Target: a B3/B4 tRNA-binding domain-containing protein from a marine sediment metagenome.

Target sequence: MGEDLIKHPLVNAWDEAHLKFNSDPDKFPPSIKALLKRIKKGGGFPFINSAVALFNYISIKYLIPCGGDDVSKIEGNLHLGFAKGDEYFIALGSEKKENPQPGEVIYFDDKNLKVMCRRWNWRNGDFSKITEDTKKMVINIDGIGAVPQSIIEEARDELAKLLIEQCKAELTTDLLDRNNRETKIDF

Starting binder: MKKSKLKGKNKFIFLIPVNDFSDLSEEEMDFVFEVAEDESLTFEEKIKLYEEKGIYSNKISIDN

In silico complex, binder last:
Amino acid sequence: MGEDLIKHPLVNAWDEAHLKFNSDPDKFPPSIKALLKRIKKGGGFPFINSAVALFNYISIKYLIPCGGDDVSKIEGNLHLGFAKGDEYFIALGSEKKENPQPGEVIYFDDKNLKVMCRRWNWRNGDFSKITEDTKKMVINIDGIGAVPQSIIEEARDELAKLLIEQCKAELTTDLLDRNNRETKIDF
Amino acid sequence: MKKSKLKGKNKFIFLIPVNDFSDLSEEEMDFVFEVAEDESLTFEEKIKLYEEKGIYSNKISIDN
Repeated sequence: MGEDLIKHPLVNAWDEAHLKFNSDPDKFPPSIKALLKRIKKGGGFPFINSAVALFNYISIKYLIPCGGDDVSKIEGNLHLGFAKGDEYFIALGSEKKENPQPGEVIYFDDKNLKVMCRRWNWRNGDFSKITEDTKKMVINIDGIGAVPQSIIEEARDELAKLLIEQCKAELTTDLLDRNNRETKIDF
Repeated sequence: MKKSKLKGKNKFIFLIPVNDFSDLSEEEMDFVFEVAEDESLTFEEKIKLYEEKGIYSNKISIDN
């Protein structure tokens, strides 16, 4: 049952996207693949808060990576881009300092060079982790060209509805692509 | 164990990066690796080179 979802074409498309920046998806699975593997093994998700539970639910339902960061822990601009290699990373639950590889796709804070997620969506960091006390978050639904945009939009709309209904969220949304590369967010 | 509900006003922002990385050719990724590995270039110089090649990243400006 869960093994069939791991082989889904949408999940395989993420493996191909990670291979483009030399990230071995068997060693460093895209988040959706890691999530499905965890479910297949009967593992639970650590419960953090309702918002995290909801975006993990949407990730599984639509087979799309979802993640988030506590905005209060971001000092500069948040980038999704290519690492220089000297940025700082500490994985969730670790104290070990790491650096990404040059050219690695990362989410990072451009003021202090702290990495929020390595290998695009593979490993979340400790710097901006969401906790029970988090009130302001950036939530990403990662898209690639191989995944129909209509699926991404359906996932966005359902997640937005659930966050409003169950978390009383105030929301703004933006789609970033080749033609809309930057957004500005007032909290 | 009870699920913890968020309290108070919660402000969330969706980002949906459908970005250029999935569409990059092997040649474009080779260019990214060459530029990224060049220690003589500053961050700003690297970004300019990527943009001149038509390779873009995503930026979220946060005003807390």

The structures and binding outcomes below are in silico predictions, not measurements.

## Trial 1: F14L

In the binder's first strand, F14 lies against target strand residues I139 and T173 and helix residues R156, L159, A160 and L163. Probably, F14L leaves the binder binding the target more tightly, and it enters the baseline.

L14 keeps the backbone hydrogen bonds to target T172 and D174 and trades L163 for I141. A smaller, flexible hydrophobe may fit between strand and helix better than a rigid ring.

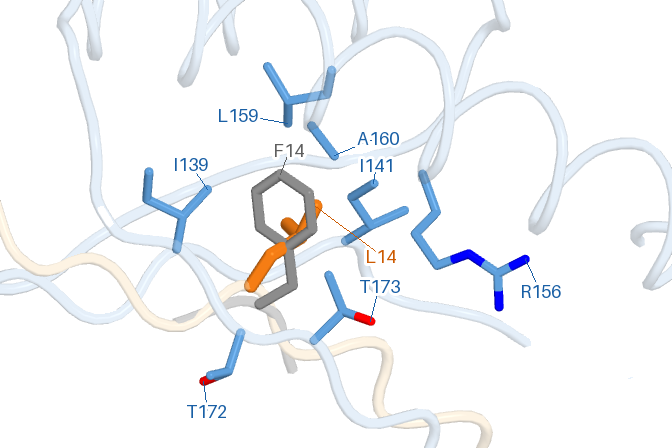
F14L beside target I139, I141, R156, L159 and A160, with the old side chain gray, the new one orange and target residues blue. These views use one predicted model apiece and draw its polar contacts as dashes; the text goes by what most predictions agree on, which may be fewer bonds.

## Trial 2: I13F + V32M + K59R + I60Q

Binder I13 touches target I185 and F187, and V32, in the first helix, meets F82. In the binder's second strand, K59 contacts target N77, H79 and E182, and I60 contacts L78, L176, T183 and I185. The variant is thought to leave this binder far less able to bind, and is dropped.

No reliable complex emerges. Crowding at 13 or a polar amide among hydrophobes at 60 could be responsible, but neither is isolated.

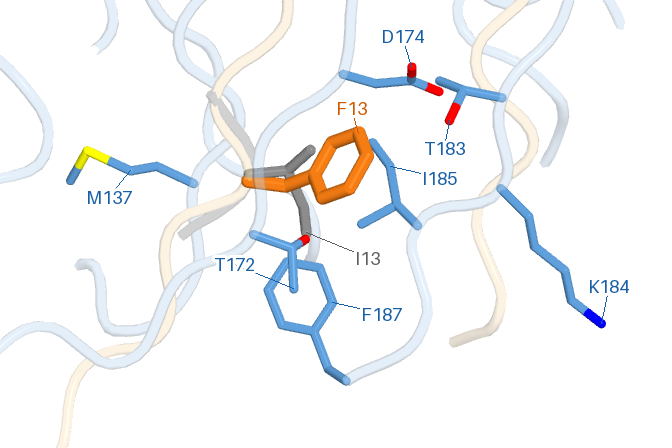
I13F with target M137, I185 and F187.

## Trial 3: F21L + V32F + F33M + S57D

Binder loop residue F21 rests against target F82, V105 and W120. Binder V32 meets target F82, F33 meets the target's F21, N22 and G103, and S57 only grazes H79, L80, G81 and R181. The predicted verdict on this variant is strongly destabilizing for binding, so the baseline stands.

The model cannot place the binder with confidence. Reshaping several hydrophobic side chains at once may spoil their fit to the target's aromatic residues.

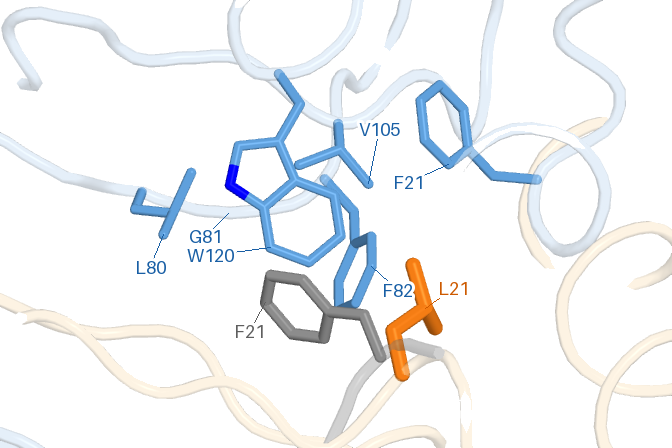
Binder F21L with target F21, F82, V105 and W120.

## Trial 4: F12H

F12, in the binder's first strand, sits among target A51, M137, I139, L163, C167 and A169. Predicted affinity for the F12H variant goes down, and it is set aside.

H12 retains M137 and A169 and adds L171, but loses the other side-chain contacts and the backbone hydrogen bond to target T172. A polar imidazole probably suits this greasy pocket poorly.

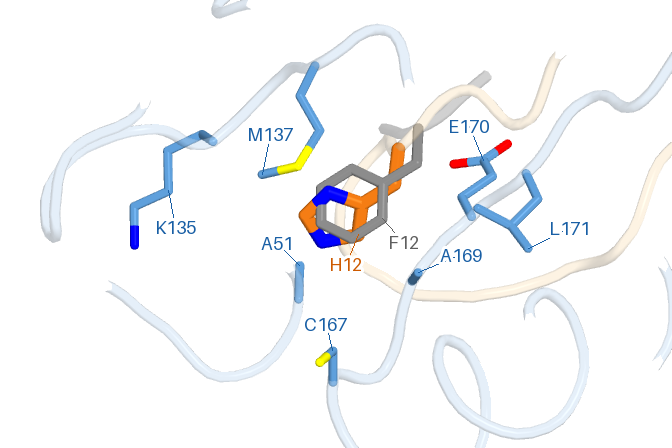
F12H with target A51, M137, C167, A169 and L171.

## Trial 5: I13V + P17H

Both sit in the binder's first strand, I13 against target I185 and F187, and P17 against L80. Taken together, the replacements appear to favor predicted binding, and both join the baseline.

V13 keeps the same partners. H17 adds a hydrogen bond to target N140 and a backbone one to I141. Proline lacks an amide hydrogen, so replacing it may complete the strand pairing, although V13 could also contribute.

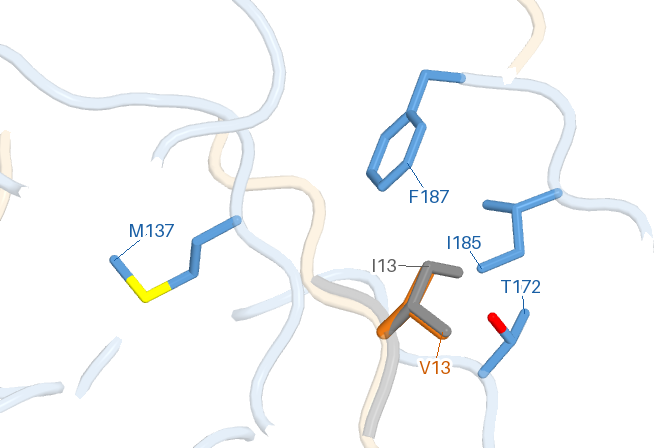
I13V with target M137, T172, I185 and F187.

## Trial 6: M1L + L14F

Binder M1 has no lasting target contact, while L14 touches target I139, I141, R156, L159, A160 and T173. If the binder takes on M1L + L14F, its predicted engagement will likely be severely impaired. The pair is dropped.

L1 makes no steady contact either. F14 loses I141 and the backbone hydrogen bond to target T172, and binder D20 loses its salt bridges to target R178 and R181. Together with trial 1, this points to the ring at 14 as the likely cause.

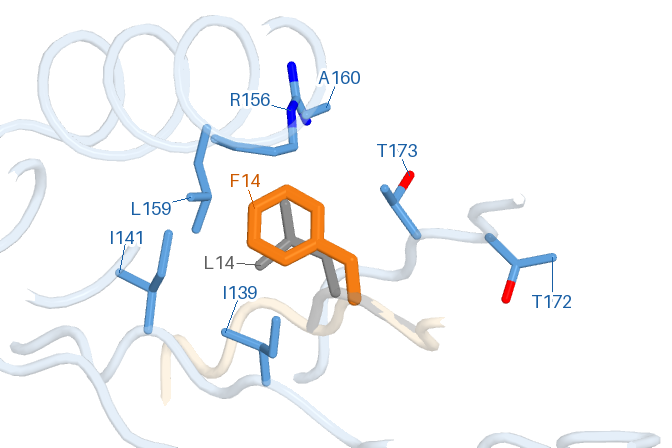
L14F with target I139, I141, R156, L159 and T172.

## Trial 7: F21D

The binder's F21 nestles among the target's F21, F82, V105 and W120. F21D probably leaves the binder binding far less tightly in the model, and is discarded.

Of those partners, D21 keeps only F82. A short, charged side chain cannot cover this hydrophobic patch and is presumably costly to shield from water.

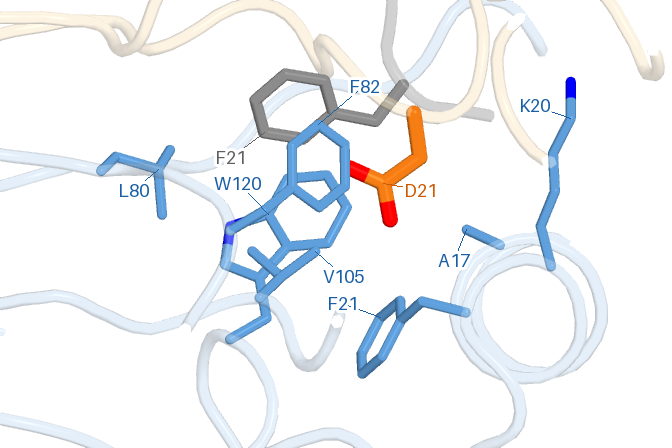
Binder F21D with target F21, F82, V105 and W120.

## Trial 8: K5T + F21N + F43Y + N64F

Binder K5 has no stable partner, and F21 occupies the patch just described. F43, in the binder's second helix, touches target F108, while terminal N64 hydrogen-bonds to the backbone of target V71. This variant is predicted to leave the binder much less able to bind, and is not kept.

T5 skims target S50, Y43 adds K84, and F64 leans on V71 without the hydrogen bond. N21 retains only F82, as D21 did. Losing the ring at 21 is therefore the leading suspect, even without an added charge.

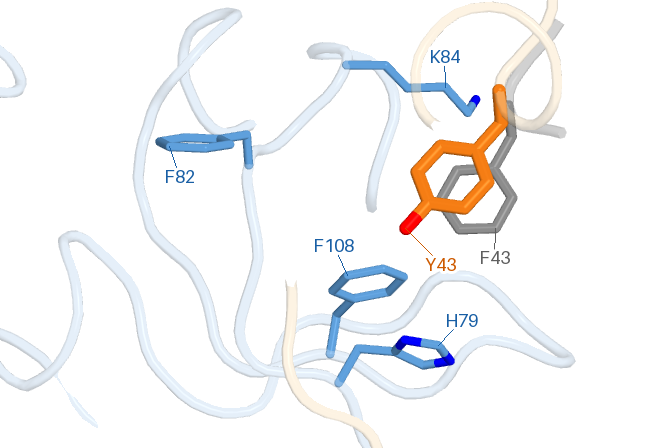
F43Y with target H79, F82, K84 and F108.

## Trial 9: F21D + F43E + N58V + I60W

Binder F21 covers the aromatic patch and F43 meets target F108. In the binder's second strand, N58 touches target L176 and hydrogen-bonds to R181, while I60 contacts L78, T183 and I185. The computed verdict is strongly destabilizing for binding, and the baseline is unchanged.

No dependable binding arrangement is found. F21D alone was already very damaging in the predictions, so little can be inferred about its companions.

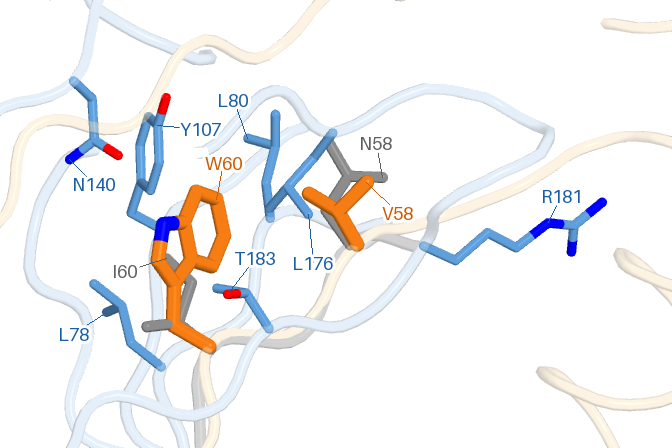
I60W and N58V with target L78, L80, L176, R181 and T183.

## Trial 10: I60L + D63N

Binder I60 touches target L78, T183 and I185, and D63 sits near the like-charged target D186. Predicted affinity stays about the same, and neither replacement is kept.

L60 trades side-chain contact with L78 for V138, and N63 hydrogen-bonds to D186. Removing the apparent repulsion brings no net gain, perhaps because water screens the charges at this end of the strand.

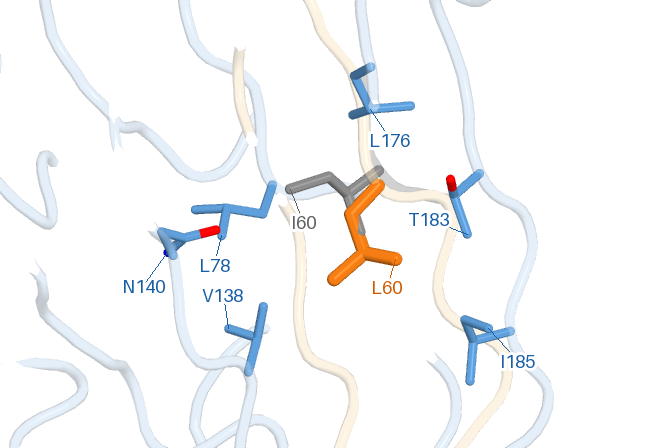
I60L with target L78, V138, T183 and I185.

## Trial 11: L15I

In the binder's first strand, L15 contacts target V138, D174 and T183. Taken on its own, L15I appears binding-neutral in the prediction, so L15 stays.

I15 gives up V138 and T183 and gains L176, keeping its backbone hydrogen bonds to target I139 and I141. The two isomers seem to offer comparable hydrophobic packing.

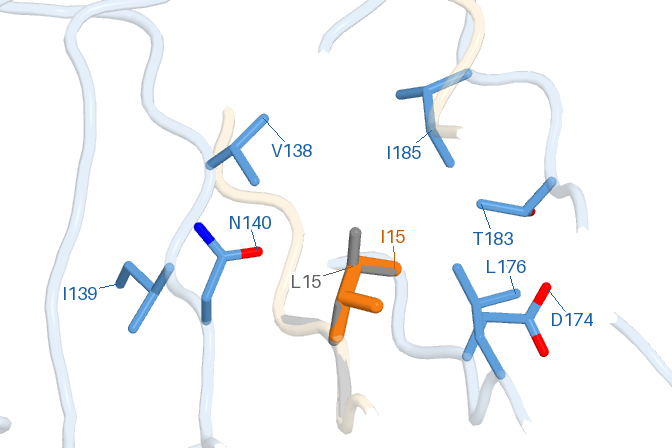
L15I with target V138, D174, L176 and T183.

## Trial 12: V18I

Binder V18, late in the first strand, touches target L175 and D177. If the binder takes on V18I, its engagement is expected to be enhanced, and the replacement enters the baseline.

I18 keeps those partners and reaches Q149 and I152 on the target helix. The extra carbon plausibly fills spare room while retaining the β-branched shape that suits a strand.

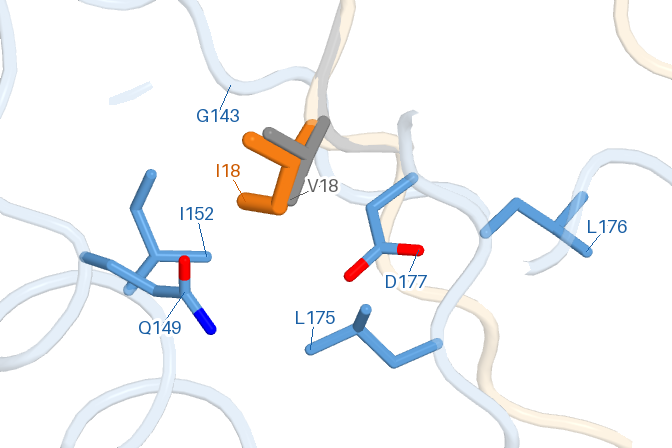
V18I with target Q149, I152, L175 and D177.

## Trial 13: F12I + E37K + N58Q + I60V

Binder F12 contacts target A51, M137, L163, C167 and A169, and helix residue E37 touches P102. Binder N58 meets target L176, and I60 meets L78, T183 and I185. Probably, this set leaves the binder binding more tightly in the model, and all four are carried forward.

I12 exchanges A51 and C167 for I139 and L171. K37 still touches P102, Q58 adds side-chain contact with L80, and V60 keeps only its backbone hydrogen bond at L78 while still touching T183 and I185. Better aliphatic packing at 12 is plausible, but no replacement can be credited alone.

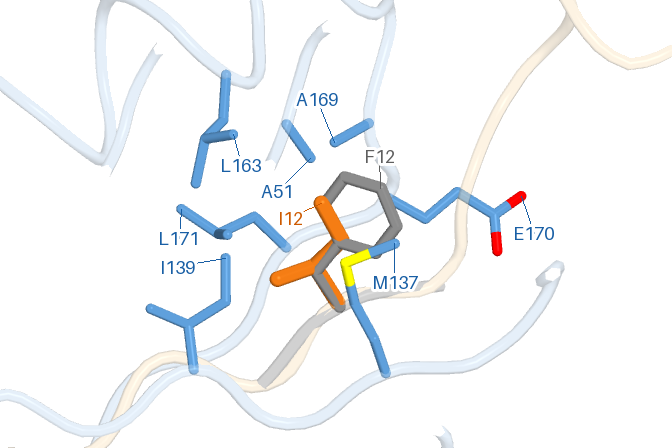
F12I with target A51, M137, I139, L163, A169 and L171.

## Trial 14: D63S

Binder D63 pairs through its backbone with target I185 and F187, close to the acidic D186. The D63S variant is predicted to leave this binder about as able to bind, so D63 stays.

S63 preserves the pairing and touches D186. As in trial 10, removing the charge makes little difference, suggesting that the backbone matters more here.

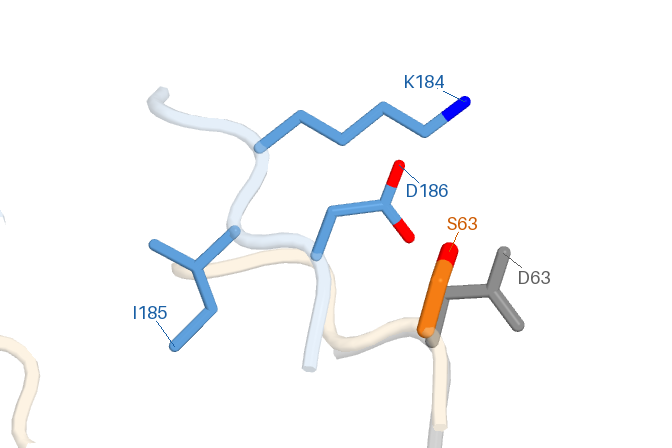
D63S with target K184, I185 and D186.

## Trial 15: L15I + A36Y

Binder L15 contacts target V138, D174 and T183, while A36, in the first helix, touches P102. The modelled verdict is strongly destabilizing for binding, and the pair is dropped.

I15 shifts toward L176 as before, and Y36 still touches P102. Binder F21 and F33 both lose contact with the target's F21. Since L15I was neutral on an earlier baseline, the bulky tyrosine is the likelier cause, perhaps by pushing the helix away.

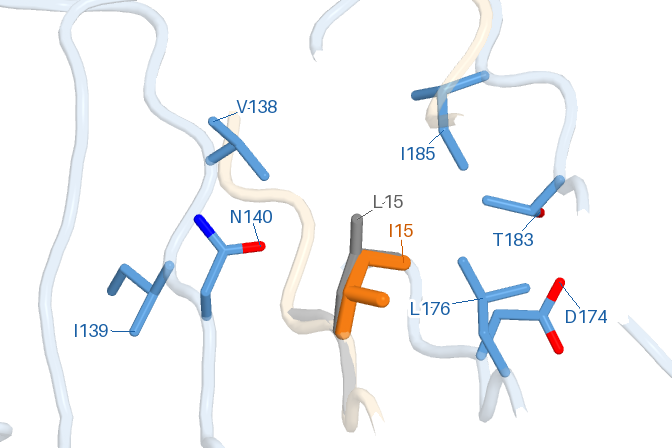
L15I with target V138, D174, L176 and T183.

## Trial 16: K11Y + I16F + F43H + V60W

Binder K11 touches target E170 and F187, and I16 lies against I152, E153, R156 and L175. Binder F43 contacts target H79, F108 and D110, and V60 contacts T183 and I185. Predicted affinity goes down sharply, and the baseline holds.

Y11 adds target K136, F16 trades E153 for D174, and H43 keeps F108 but swaps its other partners for K84. W60 spreads to L78, H79, L80, Y107 and L176, while binder H17 loses L80 and Y107 and binder I18 loses I152. The large rings may displace their neighbors, though their effects cannot be separated.

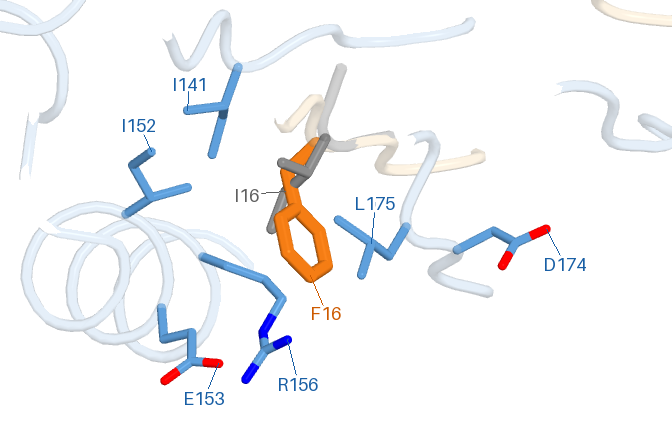
I16F with target I152, E153, R156, D174 and L175.

## Trial 17: I18T

Binder I18 touches target Q149, I152, L175 and D177. Taken on its own, I18T appears to leave predicted binding about unchanged, and I18 stays.

T18 gives up that packing but touches target G143 and hydrogen-bonds to Q149. The polar bond may offset the lost hydrophobic contact, so both isoleucine and threonine seem able to exploit the nearby helix.

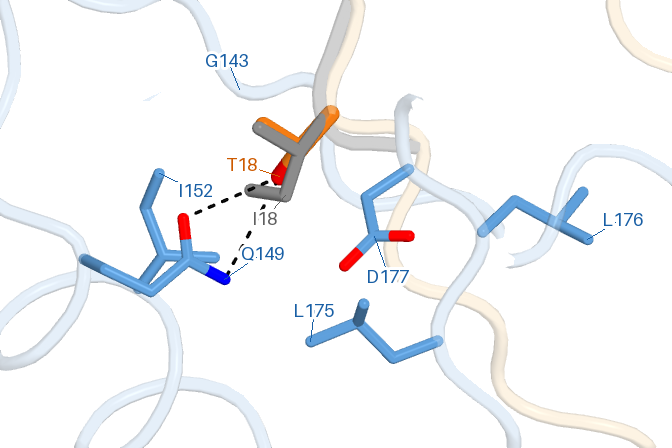
I18T with target G143, Q149, I152 and L175.

## What the predictions favor

The best design is the baseline from trial 13, predicted to bind far better than the start, with a confidently modelled interface. It carries F12I + I13V + F14L + P17H + V18I + E37K + N58Q + I60V.

Final binder: MKKSKLKGKNKIVLLIHINDFSDLSEEEMDFVFEVAKDESLTFEEKIKLYEEKGIYSQKVSIDN

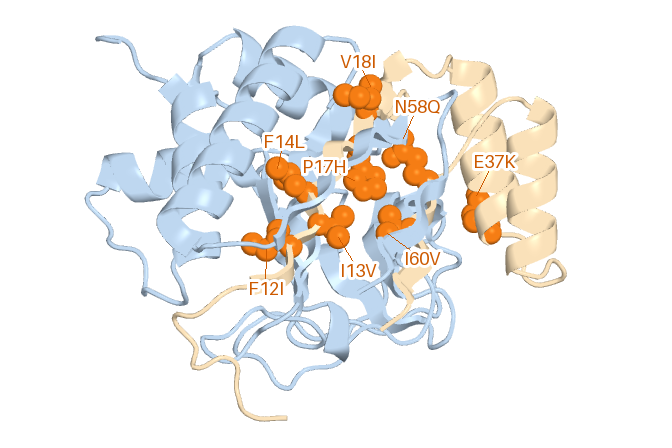
The final complex, with the target pale blue, the binder pale orange and side chains that differ from the start as orange spheres.

The predictions favor a binder whose strands pair with the target's. The first runs between target M137–G143 and E170–L176, and the second between L78–L80 and R181–F187.

Along the first strand, they favor compact aliphatic side chains at binder positions 12 to 16, with the clearest evidence for leucine over phenylalanine at 14. Histidine at 17 supplies hydrogen bonds that proline cannot, though it was introduced alongside V13. Position 18 does best with a side chain that reaches target Q149, either isoleucine or threonine.

Binder F21 is best kept against the target's F21, F82, V105 and W120. Position 60 accommodates valine, isoleucine or leucine, and the charge at 63 seems to matter little.

The predictions disfavor histidine in the hydrophobic pocket at 12 and small polar or charged residues at 21. Large rings at 13, 16, 36 and 60 also warrant caution, although each was tried only in combination with other replacements.